# Reading a nanobody interface one step at a time

The nanobody covers a mixed surface of helices, strands and loops, where hydrophobic patches sit beside charged side chains. That surface belongs to the target, a bacterial transcription activator effector binding domain-containing protein from the Terrabacteria group.

Target sequence: MEFEKYTKKSFVLLGMEGSVHGDPIIILKLWKYANLRHERIEQYIIRNEEGKIDGVWGAKSDFSYSFKPWENNHTEGIYLAGVECVEDAEPPRGWDKWIMPGYEYIKVECVEDDNLFNEMTFNEAMQYFDENSIEVIASVQEYTDLKTRKNYLLFPIKELKD

Starting nanobody: QVQLVETGGGSVQAGDSLTLSCAASERTFGVRIVGWYRQVPGKEREPVAALFRSDGSINYADSVEGRFTISRDNAKNTMYLRMSSLKPEDTAVYYCAALRFSFSPDDYDYWGQGTQVTVSS

Co-folded model of the target and the binder:
Amino acid sequence: MEFEKYTKKSFVLLGMEGSVHGDPIIILKLWKYANLRHERIEQYIIRNEEGKIDGVWGAKSDFSYSFKPWENNHTEGIYLAGVECVEDAEPPRGWDKWIMPGYEYIKVECVEDDNLFNEMTFNEAMQYFDENSIEVIASVQEYTDLKTRKNYLLFPIKELKD
Amino acid sequence: QVQLVETGGGSVQAGDSLTLSCAASERTFGVRIVGWYRQVPGKEREPVAALFRSDGSINYADSVEGRFTISRDNAKNTMYLRMSSLKPEDTAVYYCAALRFSFSPDDYDYWGQGTQVTVSS
């Protein structure tokens, strides 16, 4: 398991949001709709020099949109299936806009092995943080790098000041 | 490319149990969720059960909660769906799926070819 510090200033996501109450199956629907309807936000999406999207976000916030850790042992909160967009993006009907706070994260690559069904990264990372007195101060974010197709968890450890 | 192959479908009577298997041919990058869907002719595919790779959480559709269970055998790269107390309304083609999160029209989820489950009264 590889840990990397990663600093990102406040940024904007557009995406499909839904409430999760210990039943994450709604997340499947959010990604399905985002994938089917992304043409409606194409003008806002930030693209690299090759004209491609660098990555996509499974963003999480508490129910008050304060980005506190998810409740009930990290099982309840609001999820947004989204992509980074320009600051002044205007979400069309059915899309939601989140302004993500700036954080320093610990970025953890999700385990990639020959087994498609492996799922240990979150628990191992949280155990390591507990054993090393590392405090996660806000909701954990999911990120997929579309160039490498690697999945990451981003654990906020410090809020950035302007 | 990953191939997903479902096995274990068949015809059973109401109240019976059946276990479906989903074998994956190779790993892929970008998969966040693996799970089971089902489809009745003339209706859209619906999610039945999902395993979230980031934290290992498992969720079930309300219609199958308490009757269906996902399990897996990491050594065989295989996911299972154990279906108990089967009802005629569980009759469908069952699909194994591996879902990627993408905003690209060229990126697709991986789906098996499906296996028929028929439950008689």
């Amino acid at each position: 398991m590889e840990f990397e510090k990663y600093t990102k200033k406040s940024f904007v996501l557009l995406g499909m949001e839904g409430s999760v109450h210990g039943d994450p199956i709604i997340i499947l629907k959010l990604w399905k709709y985002a994938n089917l309807r992304h043409e409606r936000i194409e003008q806002y999406i930030i693209r690299n020099e090759e004209g491609k999207i660098d990555g996509v976000w499974g963003a999480k916030s508490d129910f008050s949109y304060s980005f506190k850790p998810w409740e009930n042992n990290h099982t309840e909160g609001i999820y947004l299936a989204g992509v980074e967009c320009v600051e002044d993006a205007e979400p069309p009907r059915g899309w939601d806009k989140w302004i993500m706070p700036g954080y320093e994260y610990i970025k953890v690559e999700c385990v990639e092995d020959d087994n498609l069904f492996n799922e240990m990264t979150f628990n191992e990372a949280m155990q390591y943080f507990d054993e090393n007195s590392i405090e996660v101060i806000a909701s954990v974010q999911e990120y997929t790098d579309l160039k490498t197709r690697k999945n990451y968890l981003l654990f906020p450890i410090k809020e950035l000041k302007d | 490319q990953v191939q997903l192959v479902e096995t274990g479908g068949g015809s059973v009577q109401a109240g019976d149990s059946l276990t479906l298997s989903c074998a994956a041919s190779e790993r892929t990058f970008g998969v966040r969720i693996v799970g089971w869907y089902r489809q009745v002719p003339g209706k859209e595919r619906e999610p039945v059960a999902a395993l979230f790779r980031s934290d290992g959480s498992i969720n079930y559709a309300d219609s199958v909660e308490g009757r269906f269970t996902i399990s897996r055998d990491n050594a065989k790269n295989t996911m299972y769906l154990r279906m108990s107390s089967l009802k005629p309304e569980d009759t469908a083609v069952y699909y194994c799926a591996a879902l990627r999160f993408s905003f690209s029209p060229d990126d697709y989820d991986y789906w098996g070819q499906g296996t028929q489950v028929t439950v008689s009264s």

Numbering runs sequentially along each chain, without an antibody scheme. All structures and outcomes here are computed predictions of the interface, not measurements. Each step makes substitutions in the parent, the best nanobody up to that point.

## 1. Leu51Thr + Gly56Pro

In the binder's CDR2, Leu51 grazes target Phe117 and Gly56 grazes target Glu119. The pair gives a worse predicted binder, with no reliable pose. Such faint contacts explain little, though proline may forbid a backbone shape that glycine allows.

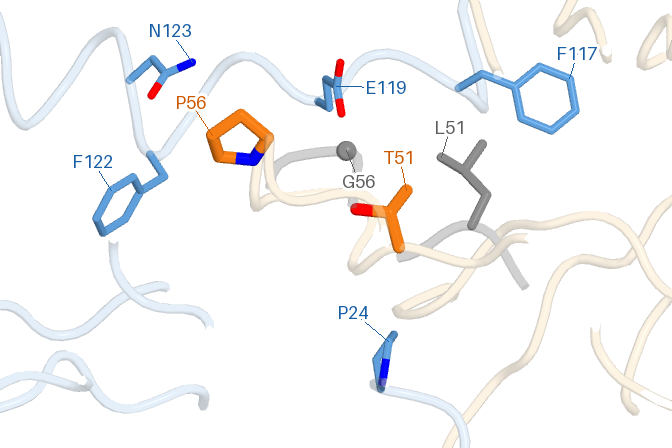
Leu51Thr + Gly56Pro near target Phe117 and Glu119, with old side chains gray, new ones orange and target residues blue. Dashes in these pictures mark polar contacts in a single prediction; only those that persist from model to model count as bonds in the text.

## 2. Ile33Phe

Ile33, in CDR1, packs against Leu28 on a target helix. Of the parent and this variant, the better predicted binder is the variant, which becomes the parent. Phe33 keeps that contact and reaches target Ile27 too. The larger ring probably covers more of this hydrophobic patch, outweighing small losses at binder Arg53 and Asn74.

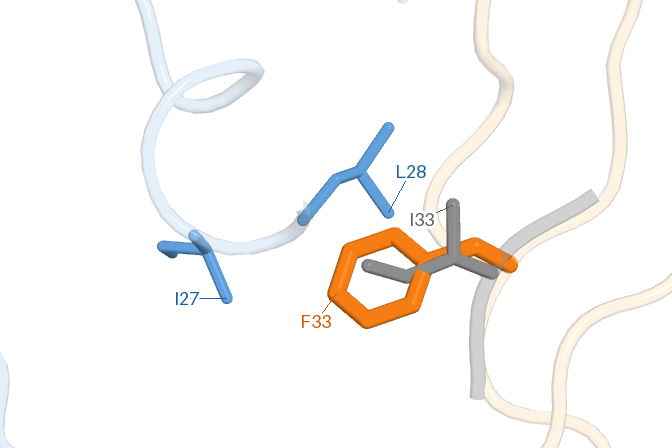
Ile33Phe with target Ile27 and Leu28.

## 3. Phe29His + Ser54Gly + Asp107Gly

Binder Phe29 rests on target Glu112 and Arg149, Ser54 shares a backbone hydrogen bond with target Phe122, and Asp107 forms a salt bridge with Arg149. Following these substitutions, the modelled complex is less stable. Gly54 keeps the backbone bond, but His29 only brushes its neighbours and Gly107 has no lasting contact. The lost salt bridge may contribute, as may the flexibility of the added glycines.

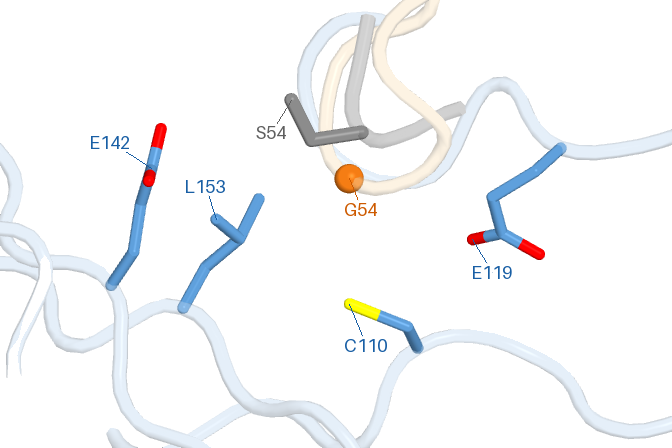
Ser54Gly with target Glu119, Glu142 and Leu153.

## 4. Leu51Val + Asp107Gly

Binder Leu51 lightly touches target Phe117 and Glu119, while Asp107 in CDR3 pairs with target Arg149. On this prediction, the substitutions would make binding much weaker. No dependable pose emerges. Removing the charge while shortening a side chain that may support CDR2 could be too much together.

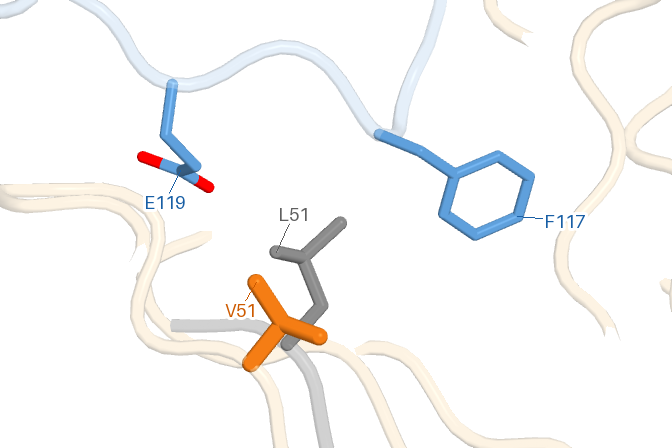
Leu51Val with target Phe117 and Glu119.

## 5. Phe101Asn

Phe101, in CDR3, lies against target Trp31. The model suggests that Phe101Asn leaves the nanobody binding less tightly. Asn101 still packs on the tryptophan and adds a hydrogen bond to it, while binder Phe29 loses contact with target Arg149. A small polar amide apparently cannot replace a broad hydrophobic ring here.

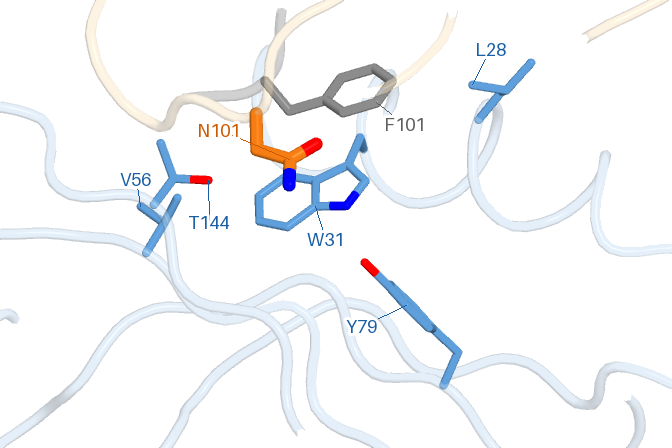
Phe101Asn with target Leu28, Trp31 and Val56.

## 6. Phe29Ser

Phe29, in CDR1, packs against target Glu112 and Arg149. The predicted outcome is no real change in binding, so the parent stays. Ser29 retains only the Arg149 contact. A ring between these charged side chains seems to add little, which also makes position 29 a less likely cause of the loss in step 3.

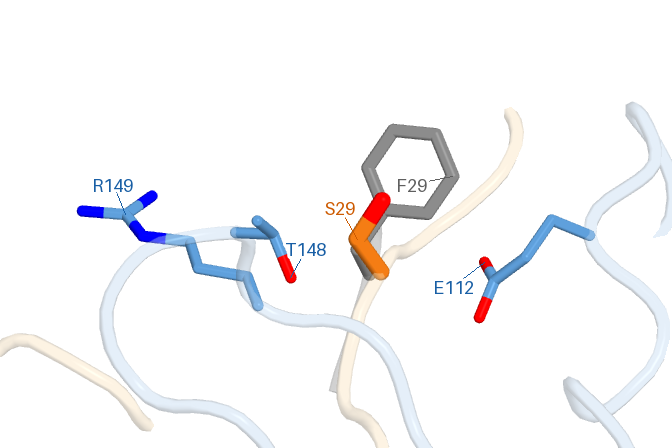
Phe29Ser with target Glu112, Thr148 and Arg149.

## 7. Arg32Tyr + Asp107Asn

Binder Arg32 forms a salt bridge with target Glu142 and a hydrogen bond with Thr144; binder Asp107 pairs with target Arg149. The result is a far worse predicted binder that cannot be placed reliably. Both replacements are neutral, so losing complementary charges is a plausible cause, although their shares cannot be separated.

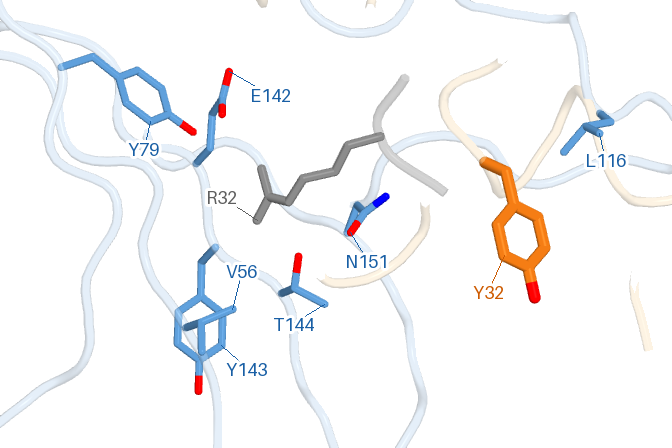
Arg32Tyr, laid onto the parent's pose, with target Glu142, Tyr143 and Thr144.

## 8. Leu51Val + Gly56Ser + Leu99Met

All three binder residues sit at the fringe of contact: Leu51 by target Phe117 and Glu119, Gly56 by Glu119, and Leu99 by Leu28. Between parent and variant, the prediction prefers the parent. Val51 has no persistent contact, Ser56 hydrogen-bonds to the Glu119 backbone, and Met99 still only grazes Leu28. With further contacts gained elsewhere, the interface does not explain the loss; CDR2's own shape may suffer.

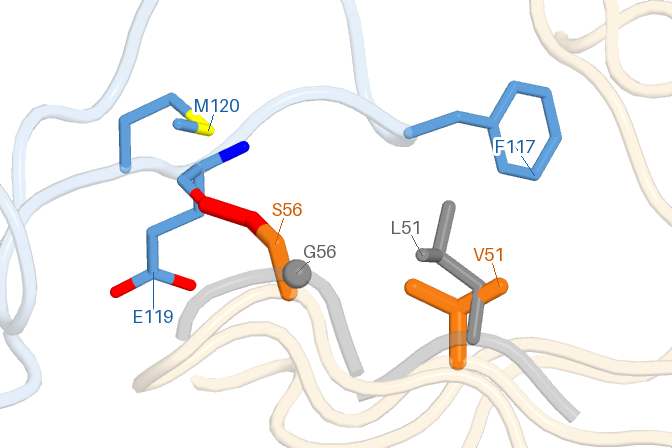
Leu51Val + Gly56Ser with target Phe117, Glu119 and Met120.

## 9. Phe52Pro

Phe52, in CDR2, packs against target Pro24. After the substitution, the complex is predicted to be much less stable, and its pose is uncertain. Proline removes both the aromatic ring and a backbone hydrogen-bond donor, so it could disturb packing and CDR2 geometry at once.

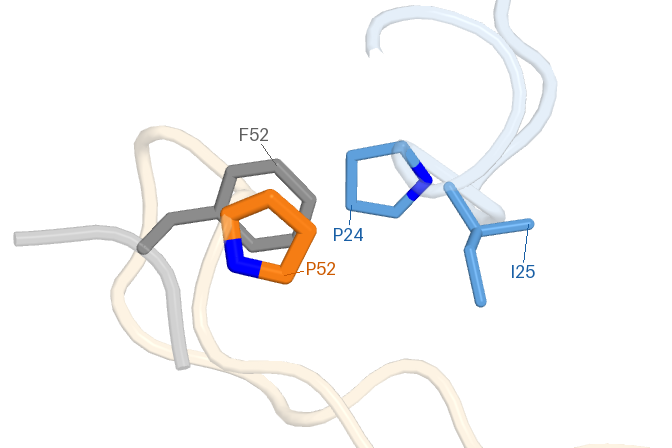
Phe52Pro, laid onto the parent's pose, with target Pro24 and Ile25.

## 10. Arg53Leu + Leu99Phe

Binder Arg53 forms a salt bridge with target Glu112 and hydrogen-bonds to the backbone of Leu116 and Asn118. Binder Leu99 just reaches target Leu28. By this prediction, the pair would make binding stronger, and both carry forward.

Leu53 packs against target Phe117 and Glu119, and Phe99 settles onto Leu28. Binder Phe33 and Ser57 also reach target Pro24, although binder Arg32 loses its bond to Thr144. Added hydrophobic packing probably outweighs the surrendered polar bonds, but neither substitution can claim the gain alone.

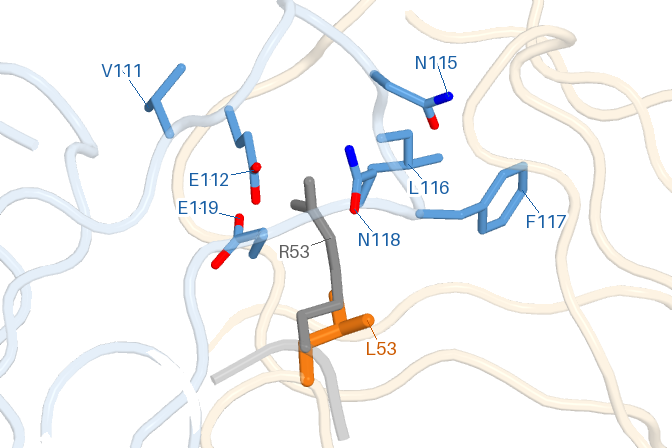
Arg53Leu with target Glu112, Leu116, Phe117 and Glu119.

## 11. Asn59Phe + Ser102Thr + Tyr108Gln

Binder Asn59 hydrogen-bonds to target Asp23 and packs along Asp23, Pro24 and Ile25. In CDR3, Ser102 bonds through its backbone to target Asn35, and Tyr108 rests on target Lys32 and Asn35. The model has this variant binding more tightly, making it the parent.

Phe59 covers the same stretch without the hydrogen bond. Thr102 keeps its backbone bond and adds packing on target Leu146. Gln108 makes no steady contact, but binder Asp109 now pairs with Lys32, and Phe101 reaches target Leu28. Extra nonpolar surface and the new salt bridge could both help.

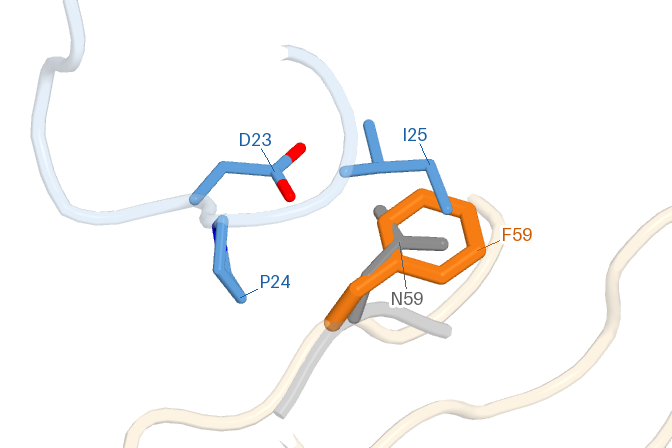
Asn59Phe with target Asp23, Pro24 and Ile25.

## 12. Ser54Phe + Asp55Thr + Phe101Val

In this parent, Ser54 hydrogen-bonds to target Glu142, Asp55 pairs with target Lys60, and Phe101 packs on target Ile27, Leu28 and Trp31. The computed outcome is a large loss of binding.

Phe54 packs against target Cys110, Glu142 and Asn151, while Thr55 merely brushes Glu119. Val101 touches target Trp31, Val56 and Thr144 but leaves Ile27 and Leu28. Binder Arg32 trades its backbone partners for a salt bridge with Glu142. The new contacts apparently cannot repay the lost polar bonds and aromatic coverage.

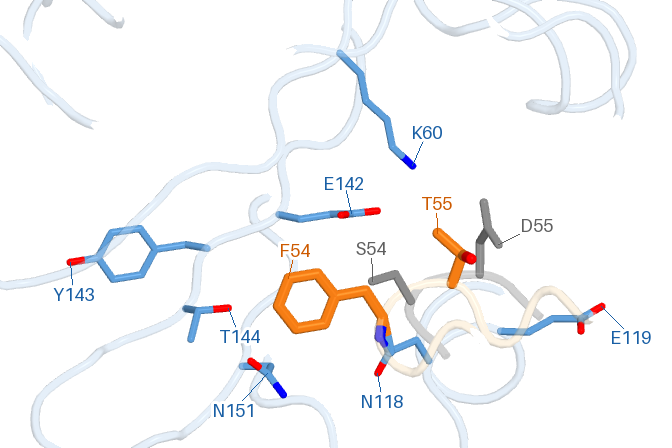
Ser54Phe + Asp55Thr with target Lys60, Glu119, Glu142 and Asn151.

## 13. Val31Trp + Phe33Gln

In CDR1, Val31 packs on target Leu116 and bonds through its backbone to Asn151, while Phe33 covers target Pro24, Ile25 and Leu28. This makes a much poorer predicted binder, with no trustworthy pose. Tryptophan may crowd the space valine occupies, and glutamine would put a polar group on the hydrophobic helix.

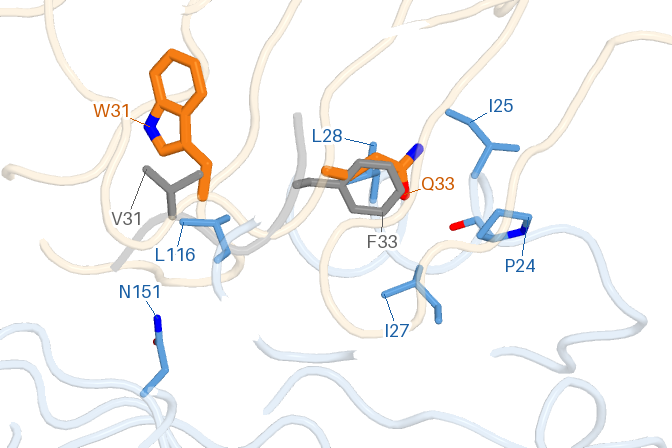
Val31Trp + Phe33Gln with target Pro24, Leu28, Leu116 and Asn151.

## 14. Val31Gln + Phe52Ile + Phe103Tyr

Binder Val31 contacts target Leu116 and Asn151, and Phe52 contacts target Pro24, Ile27 and Glu142. Phe103, in CDR3, sits in a pocket of target Trp31, Ala34, His38, Ile41, Val56, Gly82, Val83 and Trp95. Of the two designs, the parent is the better predicted binder by far. The variant has no reliable pose. Tyrosine's hydroxyl may not suit this largely nonpolar pocket, but the other substitutions also alter hydrophobic contacts.

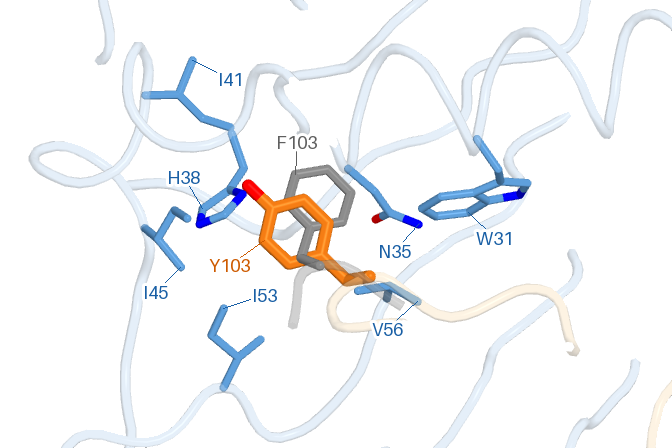
Phe103Tyr with target Trp31, His38, Ile41 and Val56.

## 15. Arg27His + Gly30Asn + Arg32Tyr

Binder Arg27 pairs with target Glu112 and packs on Asp114, and Gly30 shares a backbone bond with target Arg149. Binder Arg32 packs on target Glu142 and Asn151 and hydrogen-bonds to Thr144 and the backbone of Tyr143 and Tyr152. With these substitutions, the modelled complex is far less stable and cannot be positioned confidently. Stripping positive charge from CDR1 beside acidic target residues is a likely cause, and Asn30 may also strain the loop.

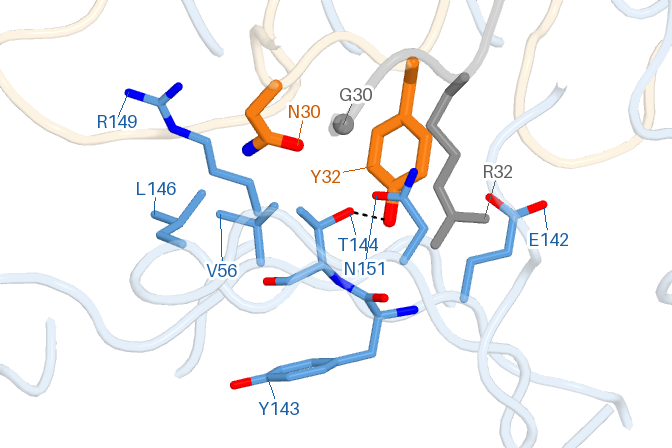
Gly30Asn + Arg32Tyr with target Glu142, Thr144, Arg149 and Asn151.

## 16. Ser57Ala + Asp107Glu

Binder Ser57 touches target Pro24, while Asp107 no longer has a steady partner. As predicted here, the pair would make binding much weaker. Ala57 still packs on Pro24, and Glu107 grazes target Asn35, which explains little. The damage may be indirect: binder Ser54 leaves target Glu142 for the backbone of Thr121 and Phe122, and binder Asp109 loses its salt bridge with target Lys32.

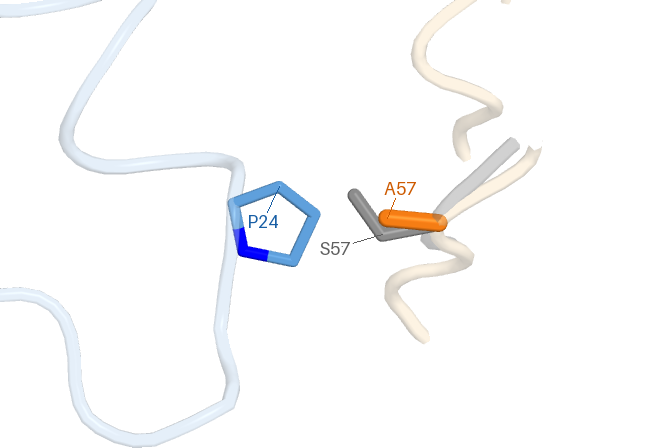
Ser57Ala with target Pro24.

## 17. Arg100Glu

Arg100, in CDR3, sits near the like charge of target Arg149. The prediction is that Arg100Glu leaves the nanobody binding about as tightly, so the parent stays. Glu100 forms a salt bridge with Arg149, and binder Tyr110 adds a hydrogen bond to it. These contacts don't explain the flat result, although the cost of shedding water can cancel a charge pair's benefit.

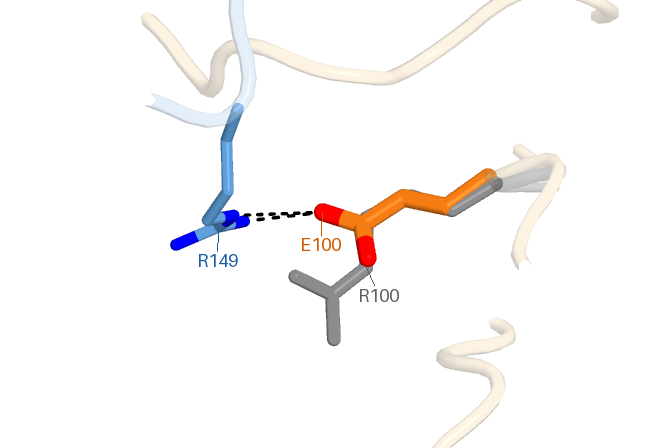
Arg100Glu with target Arg149.

## 18. Leu53Phe + Ser57Ile + Asp109Leu

Binder Leu53 packs on target Phe117 and Glu119, Ser57 touches target Pro24, and Asp109 pairs with target Lys32. The expected outcome is a large loss of binding. Phe53 finds no lasting contact, Ile57 packs on target Pro24 and Thr75, and Leu109 only skims Lys32. Binder Phe33 also loses Pro24, and Phe103 loses target Trp95. Added bulk may shift the fit just as a salt bridge disappears.

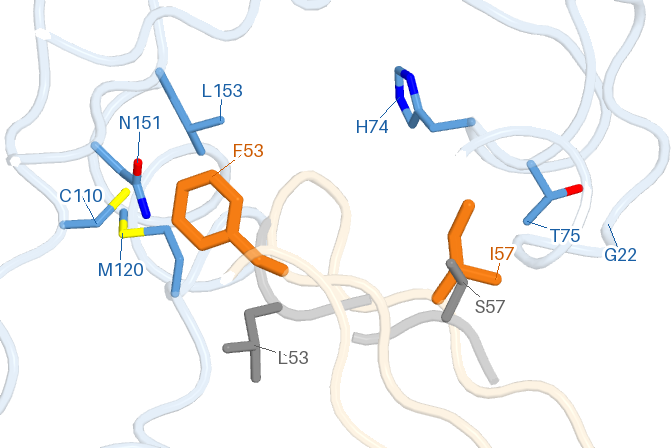
Leu53Phe + Ser57Ile with target Gly22, Thr75 and Met120.

## What the predictions favor

The best design comes from step 11 and carries Ile33Phe + Arg53Leu + Asn59Phe + Leu99Phe + Ser102Thr + Tyr108Gln. Its modelled interface is confident, and it is predicted to bind far better than the starting nanobody.

Final nanobody: QVQLVETGGGSVQAGDSLTLSCAASERTFGVRFVGWYRQVPGKEREPVAALFLSDGSIFYADSVEGRFTISRDNAKNTMYLRMSSLKPEDTAVYYCAAFRFTFSPDDQDYWGQGTQVTVSS

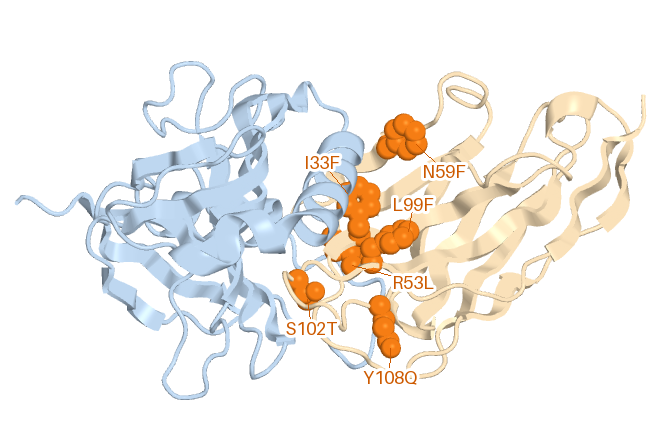
The whole final complex, with the target pale blue, the binder pale orange and side chains that differ from the start as orange spheres.

The predictions favor aromatic coverage of the target's hydrophobic helical face, from Pro24 to Trp31. Binder Phe33, Phe52 and Phe101 have support from single substitutions, while Phe59 and Phe99 arrive in successful combinations. Binder Phe103 fills the neighbouring pocket, though it is never changed alone.

Around target Leu116 and Phe117, the models favor moderate aliphatic side chains such as binder Val31 and Leu53, with framework Ala24 and Met79 also packing there. Polar partners complete the interface: binder Arg27 for target Glu112, Arg32 and Ser54 around Glu142, Asp55 for Lys60, and Asp109 for Lys32. Evidence for these choices comes only from contacts and combined substitutions.

Binder positions 29 and 100 tolerate serine and glutamate respectively, without predicted gain. The models argue against proline in CDR2, smaller or polar replacements for the central rings, and indiscriminate added bulk. Leu51 and Asp107 are also best left alone: despite their scant contact in the later models, every combination that changes either is predicted to bind less well.